User: The target is the flagellar FliJ protein from Ferrovum.

Target sequence: MTRPFPLEILKTLSQQRNNHAARHLGQMNQNCLAEQKKLDLLTQFRADYQARYQAATLEGRELDTLANFRNFLARLDEAVRQQRTVVELAERQVQNSQITVTETHRQVQSMEALEQRHLTQEHLEESRAEQKMVDEQNGQRVARKQMEVE

Starting minibinder: SSDDDEEDAEEERRAYKEAAKAVKKAQKMAKKGDKKGAKKLLIKQFNKLLPVIVFNKNGKPFIKIVLA

Predicted complex (target, then binder):
């Protein structure tokens, strides 16, 4: 029976950190998708409103009405620009979260390598003990044969 | 060279033993209710161990890791 891995708690810690990083990446992906959907909707709304403004100019609508259209379009342009910045931030958070997942996964791999070395050493010590027992039995058998020779 | 390998192996052995002692100390701290202190100690010792095993020129283990 092999002795327990002395750093098992550190391996568990590394696994927990990687699991947390993976969950955080999932949250950042969902947030990024939600913000992209908002940008898509704002962009579509702006396009629809621009088409309605163009139709209003062709119909010869009043100057006050056209000015209200222009003012609202300016506010829509600003909302789209602000939402585009929000999407860019969310995309960066996804990238940073992916880096953290990679880093924590390599930490887990390091602890797994130490555990494997521990297990290999334990199995080697067990095999040496078994071979030593076999060699001692063979030496006893050889010594007994030599005494039986006349 | 074989001298560099033996020096790196000794450094790794020392870091491993220090980490094992810290694990036992952290377990005692957690048993007494200081879970935050135990976690800090484990992270500190983990961060000390990884440069020895990741950035060691002789590569044992050969896993390349950058820790924050």

All structures and binding effects discussed here are computed predictions, not measurements.

The first variant makes two binder mutations, L42→G in helix 2 and I53→M in strand 1. The starting design, our reference, has no reliable placement on FliJ, so neither residue has contacts to describe. Is this variant predicted to bind worse?

Reply: Yes, worse, and it cannot be placed reliably either. Glycine removes a hydrophobic side chain and tends to loosen helices, which may contribute, but the two mutations are not tested apart.

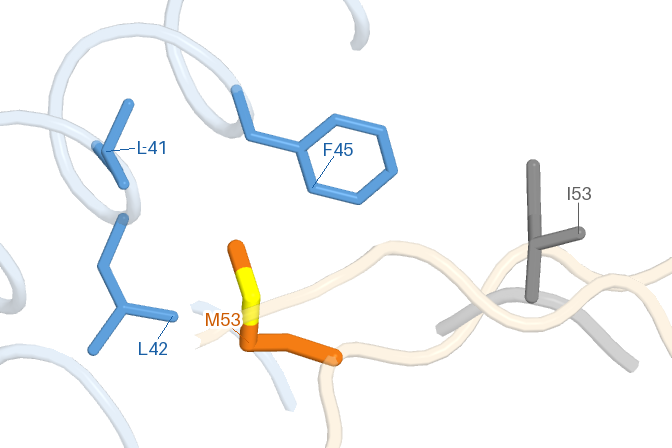
Binder mutation I53→M with the old binder overlaid on the new pose, showing the old side chain in gray, the new in orange, and target L41, L42 and F45 in blue. The close-ups each come from a single predicted structure, whose polar contacts are dashed; only those that persist from model to model count as bonds in the text.

User: Would a variant with A20→L in helix 1 and P61→Q in strand 2 outcompete the reference for the target?

Reply: No, it is predicted to lose. Its binding position is uncertain too, so no contacts explain the result.

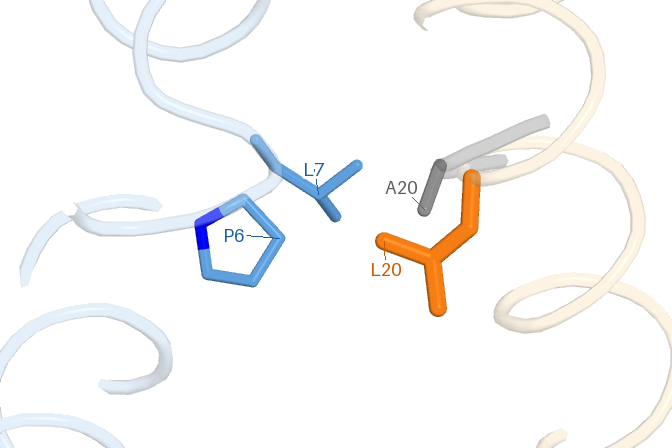
Binder mutation A20→L beside target P6 and L7.

User: Is Y16→H, in helix 1, a gain or a loss for binding?

Reply: Seemingly a loss, going by the prediction. Histidine offers a smaller, more polar ring than tyrosine, but without a dependable complex that explanation is only a guess.

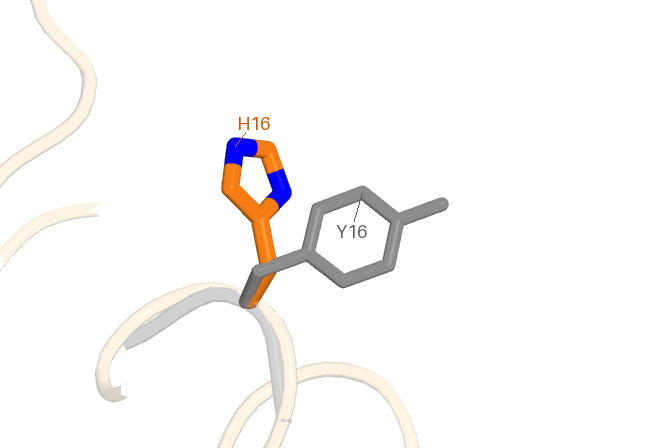
Binder mutation Y16→H with the old binder overlaid on the new pose and no target residue near enough to draw.

User: Is the L42→W variant, in helix 2, worse at binding than the reference?

Reply: Yes, it is predicted to be worse, again with no trustworthy placement. Tryptophan may be too bulky here, though there are no contacts to confirm it. The starting design remains the reference.

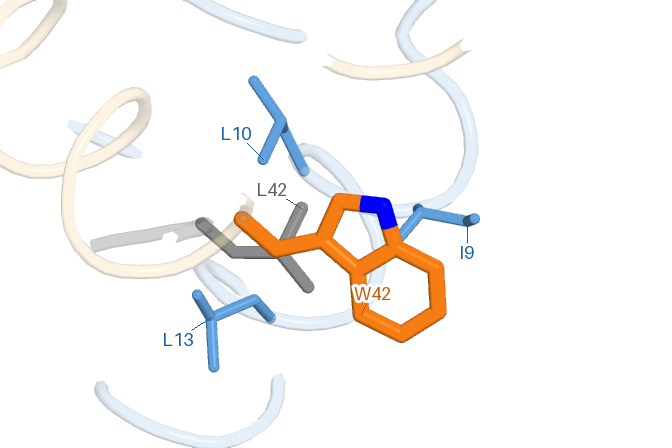
Binder mutation L42→W with target I9, L10 and L13.

User: Would Q27→I, which replaces a polar side chain in helix 1, outcompete the reference?

Reply: Yes, plausibly it would. The predicted complex is now well defined, with binder I27 resting against target I9. A nonpolar side chain probably suits that hydrophobic neighbor better than an amide does. This variant becomes the reference.

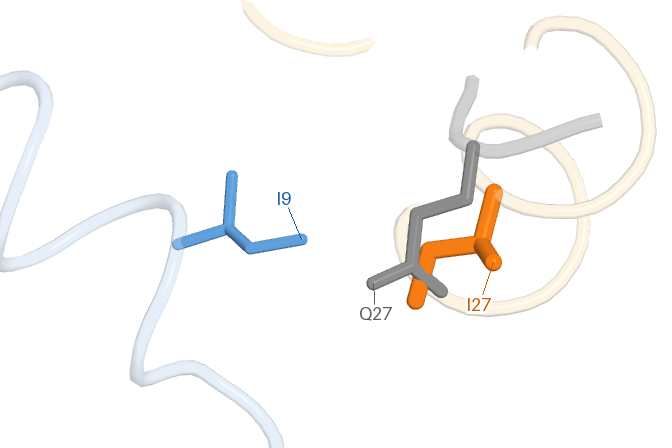
Binder mutation Q27→I next to target I9.

User: Binder A20 grazes target P6 and L7, while F55 in strand 1 just reaches target R106. Is A20→F with F55→W a gain or a loss?

Reply: A large predicted loss. The binder no longer has a clear position on the target. Both mutations add bulk, so crowding is possible, but neither can be blamed individually.

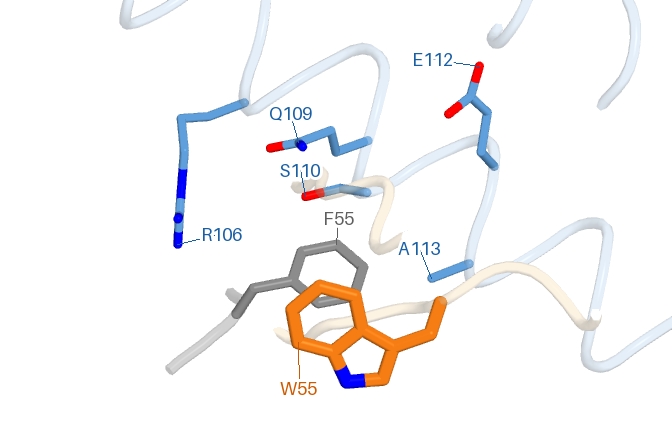
Binder mutation F55→W, overlaid on the earlier design's pose, with target R106, Q109, S110, E112 and A113.

User: Binder F46, in helix 2, lies against target L10, L13, S14, R17, Q107 and M111. Is the F46→L variant worse at binding than the reference?

Reply: No, it is predicted to be far better. Leucine keeps all those partners except R17. Elsewhere, binder L42 trades target I9 for L13, binder I43 meets target R17, and binder E12 meets target L114. The smaller side chain likely fits better between the target's helices, letting its neighbors settle. The reference now carries Q27→I and F46→L.

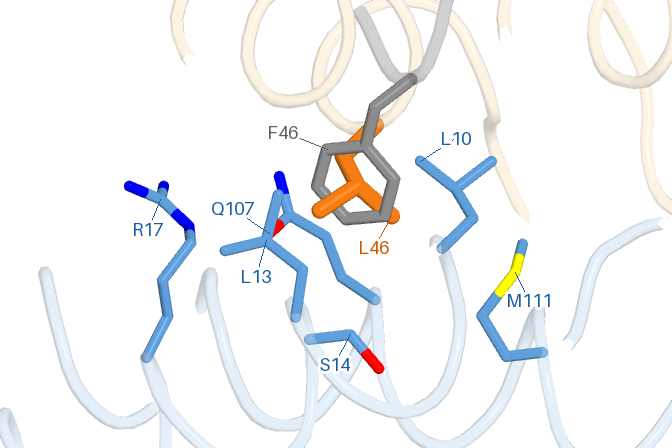
Binder mutation F46→L among target L10, L13, S14, R17, Q107 and M111.

User: Binder I43, also in helix 2, leans on target R17. Would I43→D outcompete the reference?

Reply: No, it is expected to lose, even though aspartate forms a salt bridge and a backbone hydrogen bond with R17. Binder L46 and N47 both give up target Q107 for R17, and binder L42 slips from target L13 back to I9. The new charge pair apparently fails to repay the disturbed packing around it.

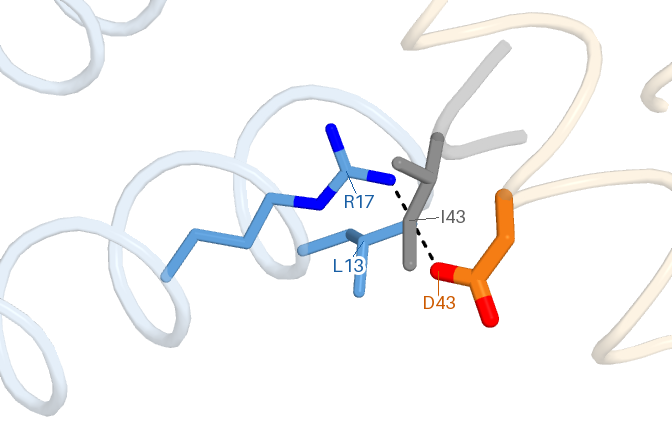
Binder mutation I43→D with target L13 and R17.

User: In strand 2, binder I63 makes a backbone hydrogen bond to target R117, and binder I65 contacts target S110, A113 and L114. Is I63→L with I65→V a gain or a loss?

Reply: A gain, as modelled. L63 keeps the hydrogen bond and adds packing against target Q109, while V65 retains S110 and L114 but lets go of A113. The strand may sit more comfortably along the target helix, though either mutation could be responsible. Both join the reference.

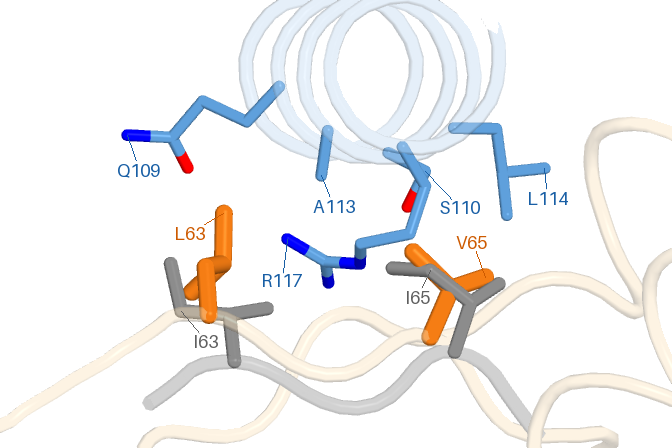
Binder mutations I63→L and I65→V with target Q109, S110, A113, L114 and R117.

User: Binder L49, in strand 1, only brushes target L10, S110 and M111. Is the L49→M variant worse at binding?

Reply: No, the predictions are comparable. Methionine makes fuller contact with M111, but that brings no evident benefit, so the reference keeps leucine.

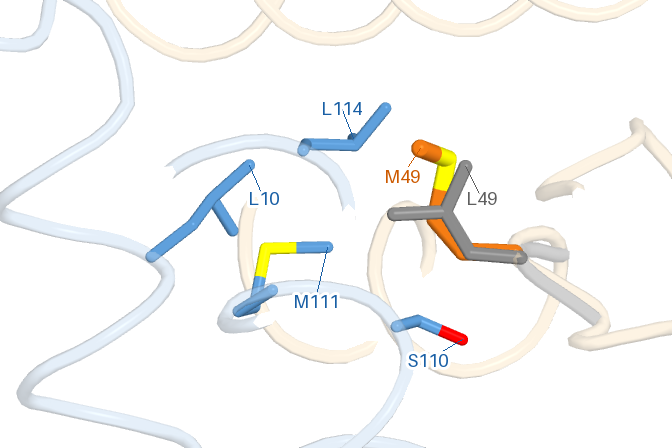
Binder mutation L49→M with target L10, S110, M111 and L114.

User: Binder V65 sits against target S110 and L114. Would V65→W outcompete the reference?

Reply: No, it is predicted to lose by a wide margin. Tryptophan keeps only L114, and other contacts disappear: binder V23 with target L7, binder L46 with target Q107, and binder P51 with target R106. Such scattered losses suggest that the large ring props the surfaces apart.

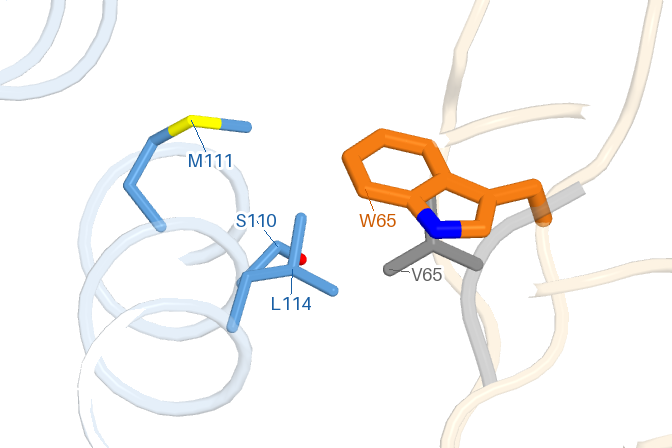
Binder mutation V65→W with target S110, M111 and L114, the old binder overlaid on the new pose.

User: Binder L46 nestles among target L10, L13, S14, Q107 and M111. Is restoring phenylalanine with L46→F a gain or a loss?

Reply: A large loss in predicted binding. The ring adds target R17 to those partners, but binder I43 loses R17, binder L42 loses target L13, and binder V23 loses target L7. This agrees with the earlier comparison at position 46: phenylalanine touches more by itself, yet seems to spoil the surrounding fit.

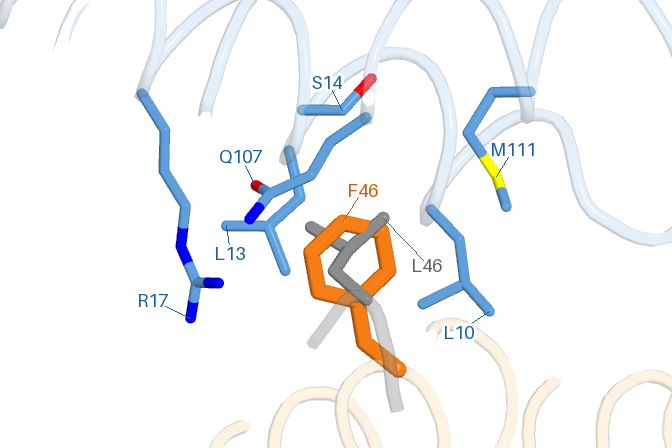
Binder mutation L46→F among target L10, L13, S14, R17, Q107 and M111.

User: Binder A20 has only glancing contact with target L7, as does L50, in strand 1, with target S110. Is a variant with A20→E and L50→K worse at binding?

Reply: No, they are predicted to be about equal. E20 lies against target P6 and L7, while K50 still hardly reaches S110. Both positions probably sit near the rim, where a charge can stay in water. Neither mutation is kept.

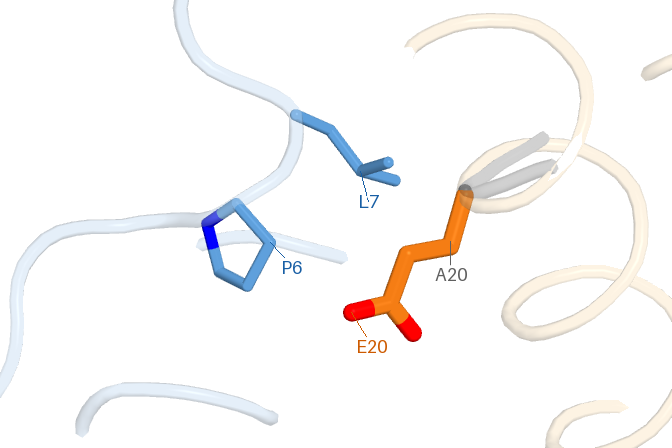
Binder mutation A20→E beside target P6 and L7.

User: Binder E12, in helix 1, contacts target L114 and forms a salt bridge with target R117. Would E12→R, together with A20→L at the position skimming target L7, outcompete the reference?

Reply: Plausibly not; the predictions look evenly matched. R12 puts a positive charge near R117, and binder L63 loses its hydrogen bond to that residue. Meanwhile, L20 packs against L7 and binder P51 gains target S110. The added packing may offset the poorer electrostatics, or the salt bridge may simply matter little. The reference stands.

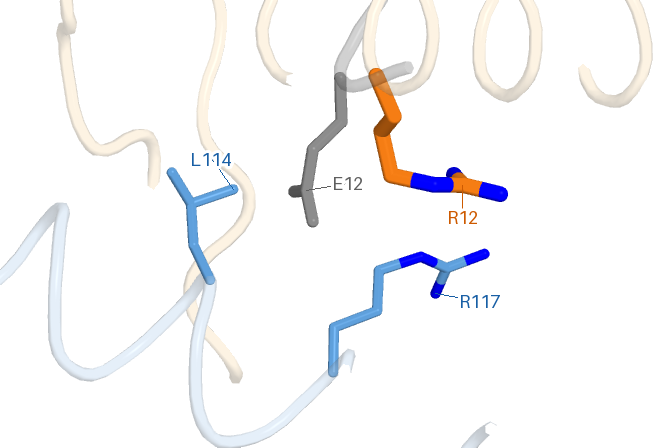
Binder mutation E12→R with target L114 and R117.

User: Binder N47, in helix 2, hydrogen-bonds to target Q107. Is N47→Q a gain or a loss?

Reply: Seemingly neither; the prediction is a wash. The longer amide loses the bond and only skims target R17 and Q107, while binder P51 picks up target Q109. That hydrogen bond appears dispensable, though N47 stays in the reference.

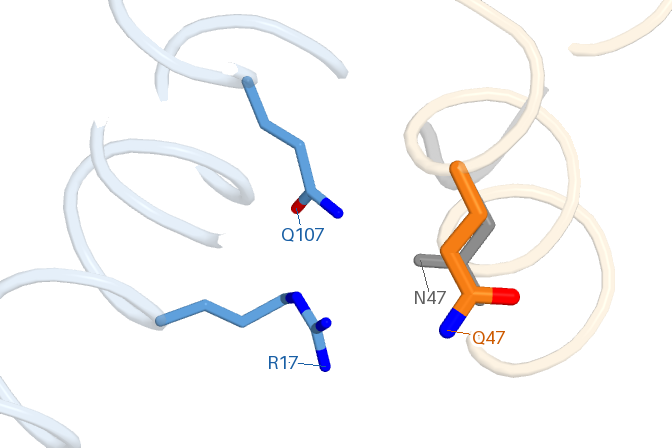
Binder mutation N47→Q with target R17 and Q107.

User: Binder V23, in helix 1, touches target L7 and I9. Is the V23→M variant worse at binding than the reference?

Reply: No, their computed binding is similar. Methionine keeps both partners and also reaches target L10, but binder I27 loses target I9. One hydrophobic contact seems to be traded for another, and valine is retained.

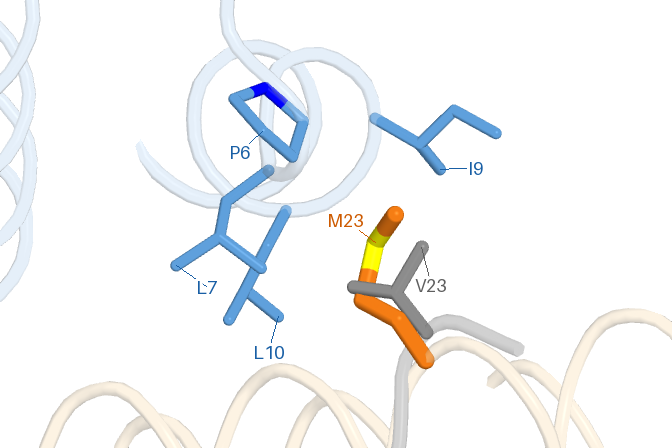
Binder mutation V23→M with target P6, L7, I9 and L10.

User: Binder Y16 rests against target F5, P6, L7 and L114, and binder L46 against target L10, L13, S14, Q107 and M111. Would Y16→I with L46→F outcompete the reference?

Reply: No, it is predicted to fall far behind, with no reliable placement on FliJ. Removing the tyrosine ring may cost packing, but L46→F alone already causes a large loss, so the effect of Y16→I is unresolved.

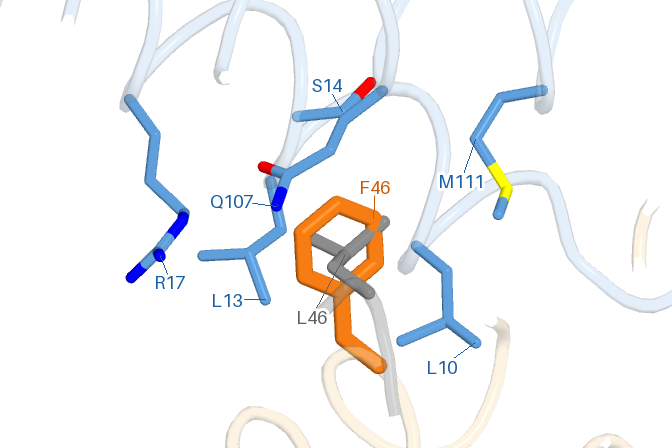
Binder mutation L46→F in the paired variant, with target L10, L13, S14, R17, Q107 and M111.

User: Binder I43 contacts target R17, while binder L63 touches target Q109 and has a backbone hydrogen bond to target R117. Is I43→Y with L63→D a gain or a loss?

Reply: A predicted loss, and the binder shifts on the target. Y43 lies against target L13 and R17, but D63 makes only faint contact with target R117 and T120. Binder N47 gains a hydrogen bond to R17, and binder L49 gains target M111 and L114. However, binder E12, V23 and L46 lose target L114, L7 and L13, respectively. The rearranged interface seems to fit less well, though either mutation could drive it.

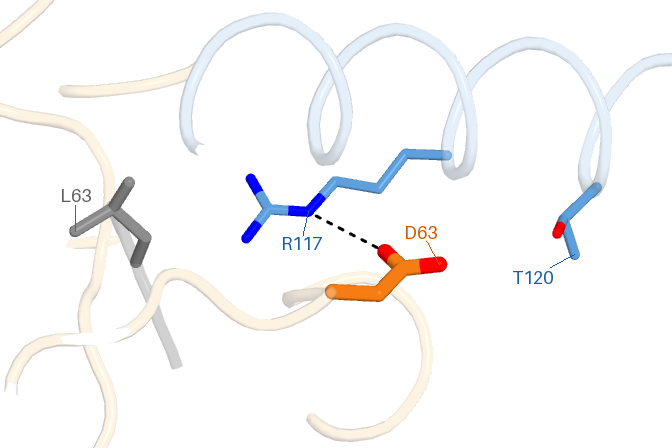
Binder mutation L63→D with target R117 and T120, the old binder overlaid on the new pose.

User: Which design ranks best overall?

Reply: The one carrying Q27→I, F46→L, I63→L and I65→V. It is predicted to bind far better than the start, with a confidently modelled interface.

Its sequence: SSDDDEEDAEEERRAYKEAAKAVKKAIKMAKKGDKKGAKKLLIKQLNKLLPVIVFNKNGKPFLKVVLA

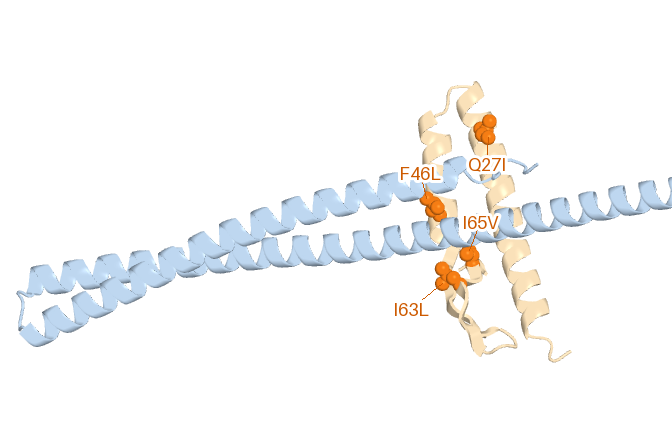
The whole final complex, with the target in pale blue, the binder in pale orange, and side chains that differ from the start as orange spheres.

User: What does this target want from a binder?

Reply: The predictions favor a mostly hydrophobic face with carefully sized side chains. The clearest preference is leucine over phenylalanine at binder position 46, which spans target L10, L13 and S14 on one helix and Q107 and M111 on another. Beside it, binder L42 covers target I9, L10 and L13, and binder I43 lies along target R17.

On binder helix 1, Y16, A19, V23 and I27 cover the target's nonpolar patch of F5, P6, L7 and I9. Tyrosine is favored over histidine at 16 and isoleucine over glutamine at 27, while 23 accepts valine or methionine. On the strands, binder P51 meets target R106, and the favored pair of L63 and a compact V65 follows target Q109, S110, L114 and R117. Binder positions 12, 20, 47, 49 and 50 tolerate some substitutions without a clear gain.

The predictions argue against large aromatic rings at binder positions 42, 46 and 65, and against aspartate at 43 despite its salt bridge. They favor moderate aliphatic side chains there, which appear to let the whole interface pack together.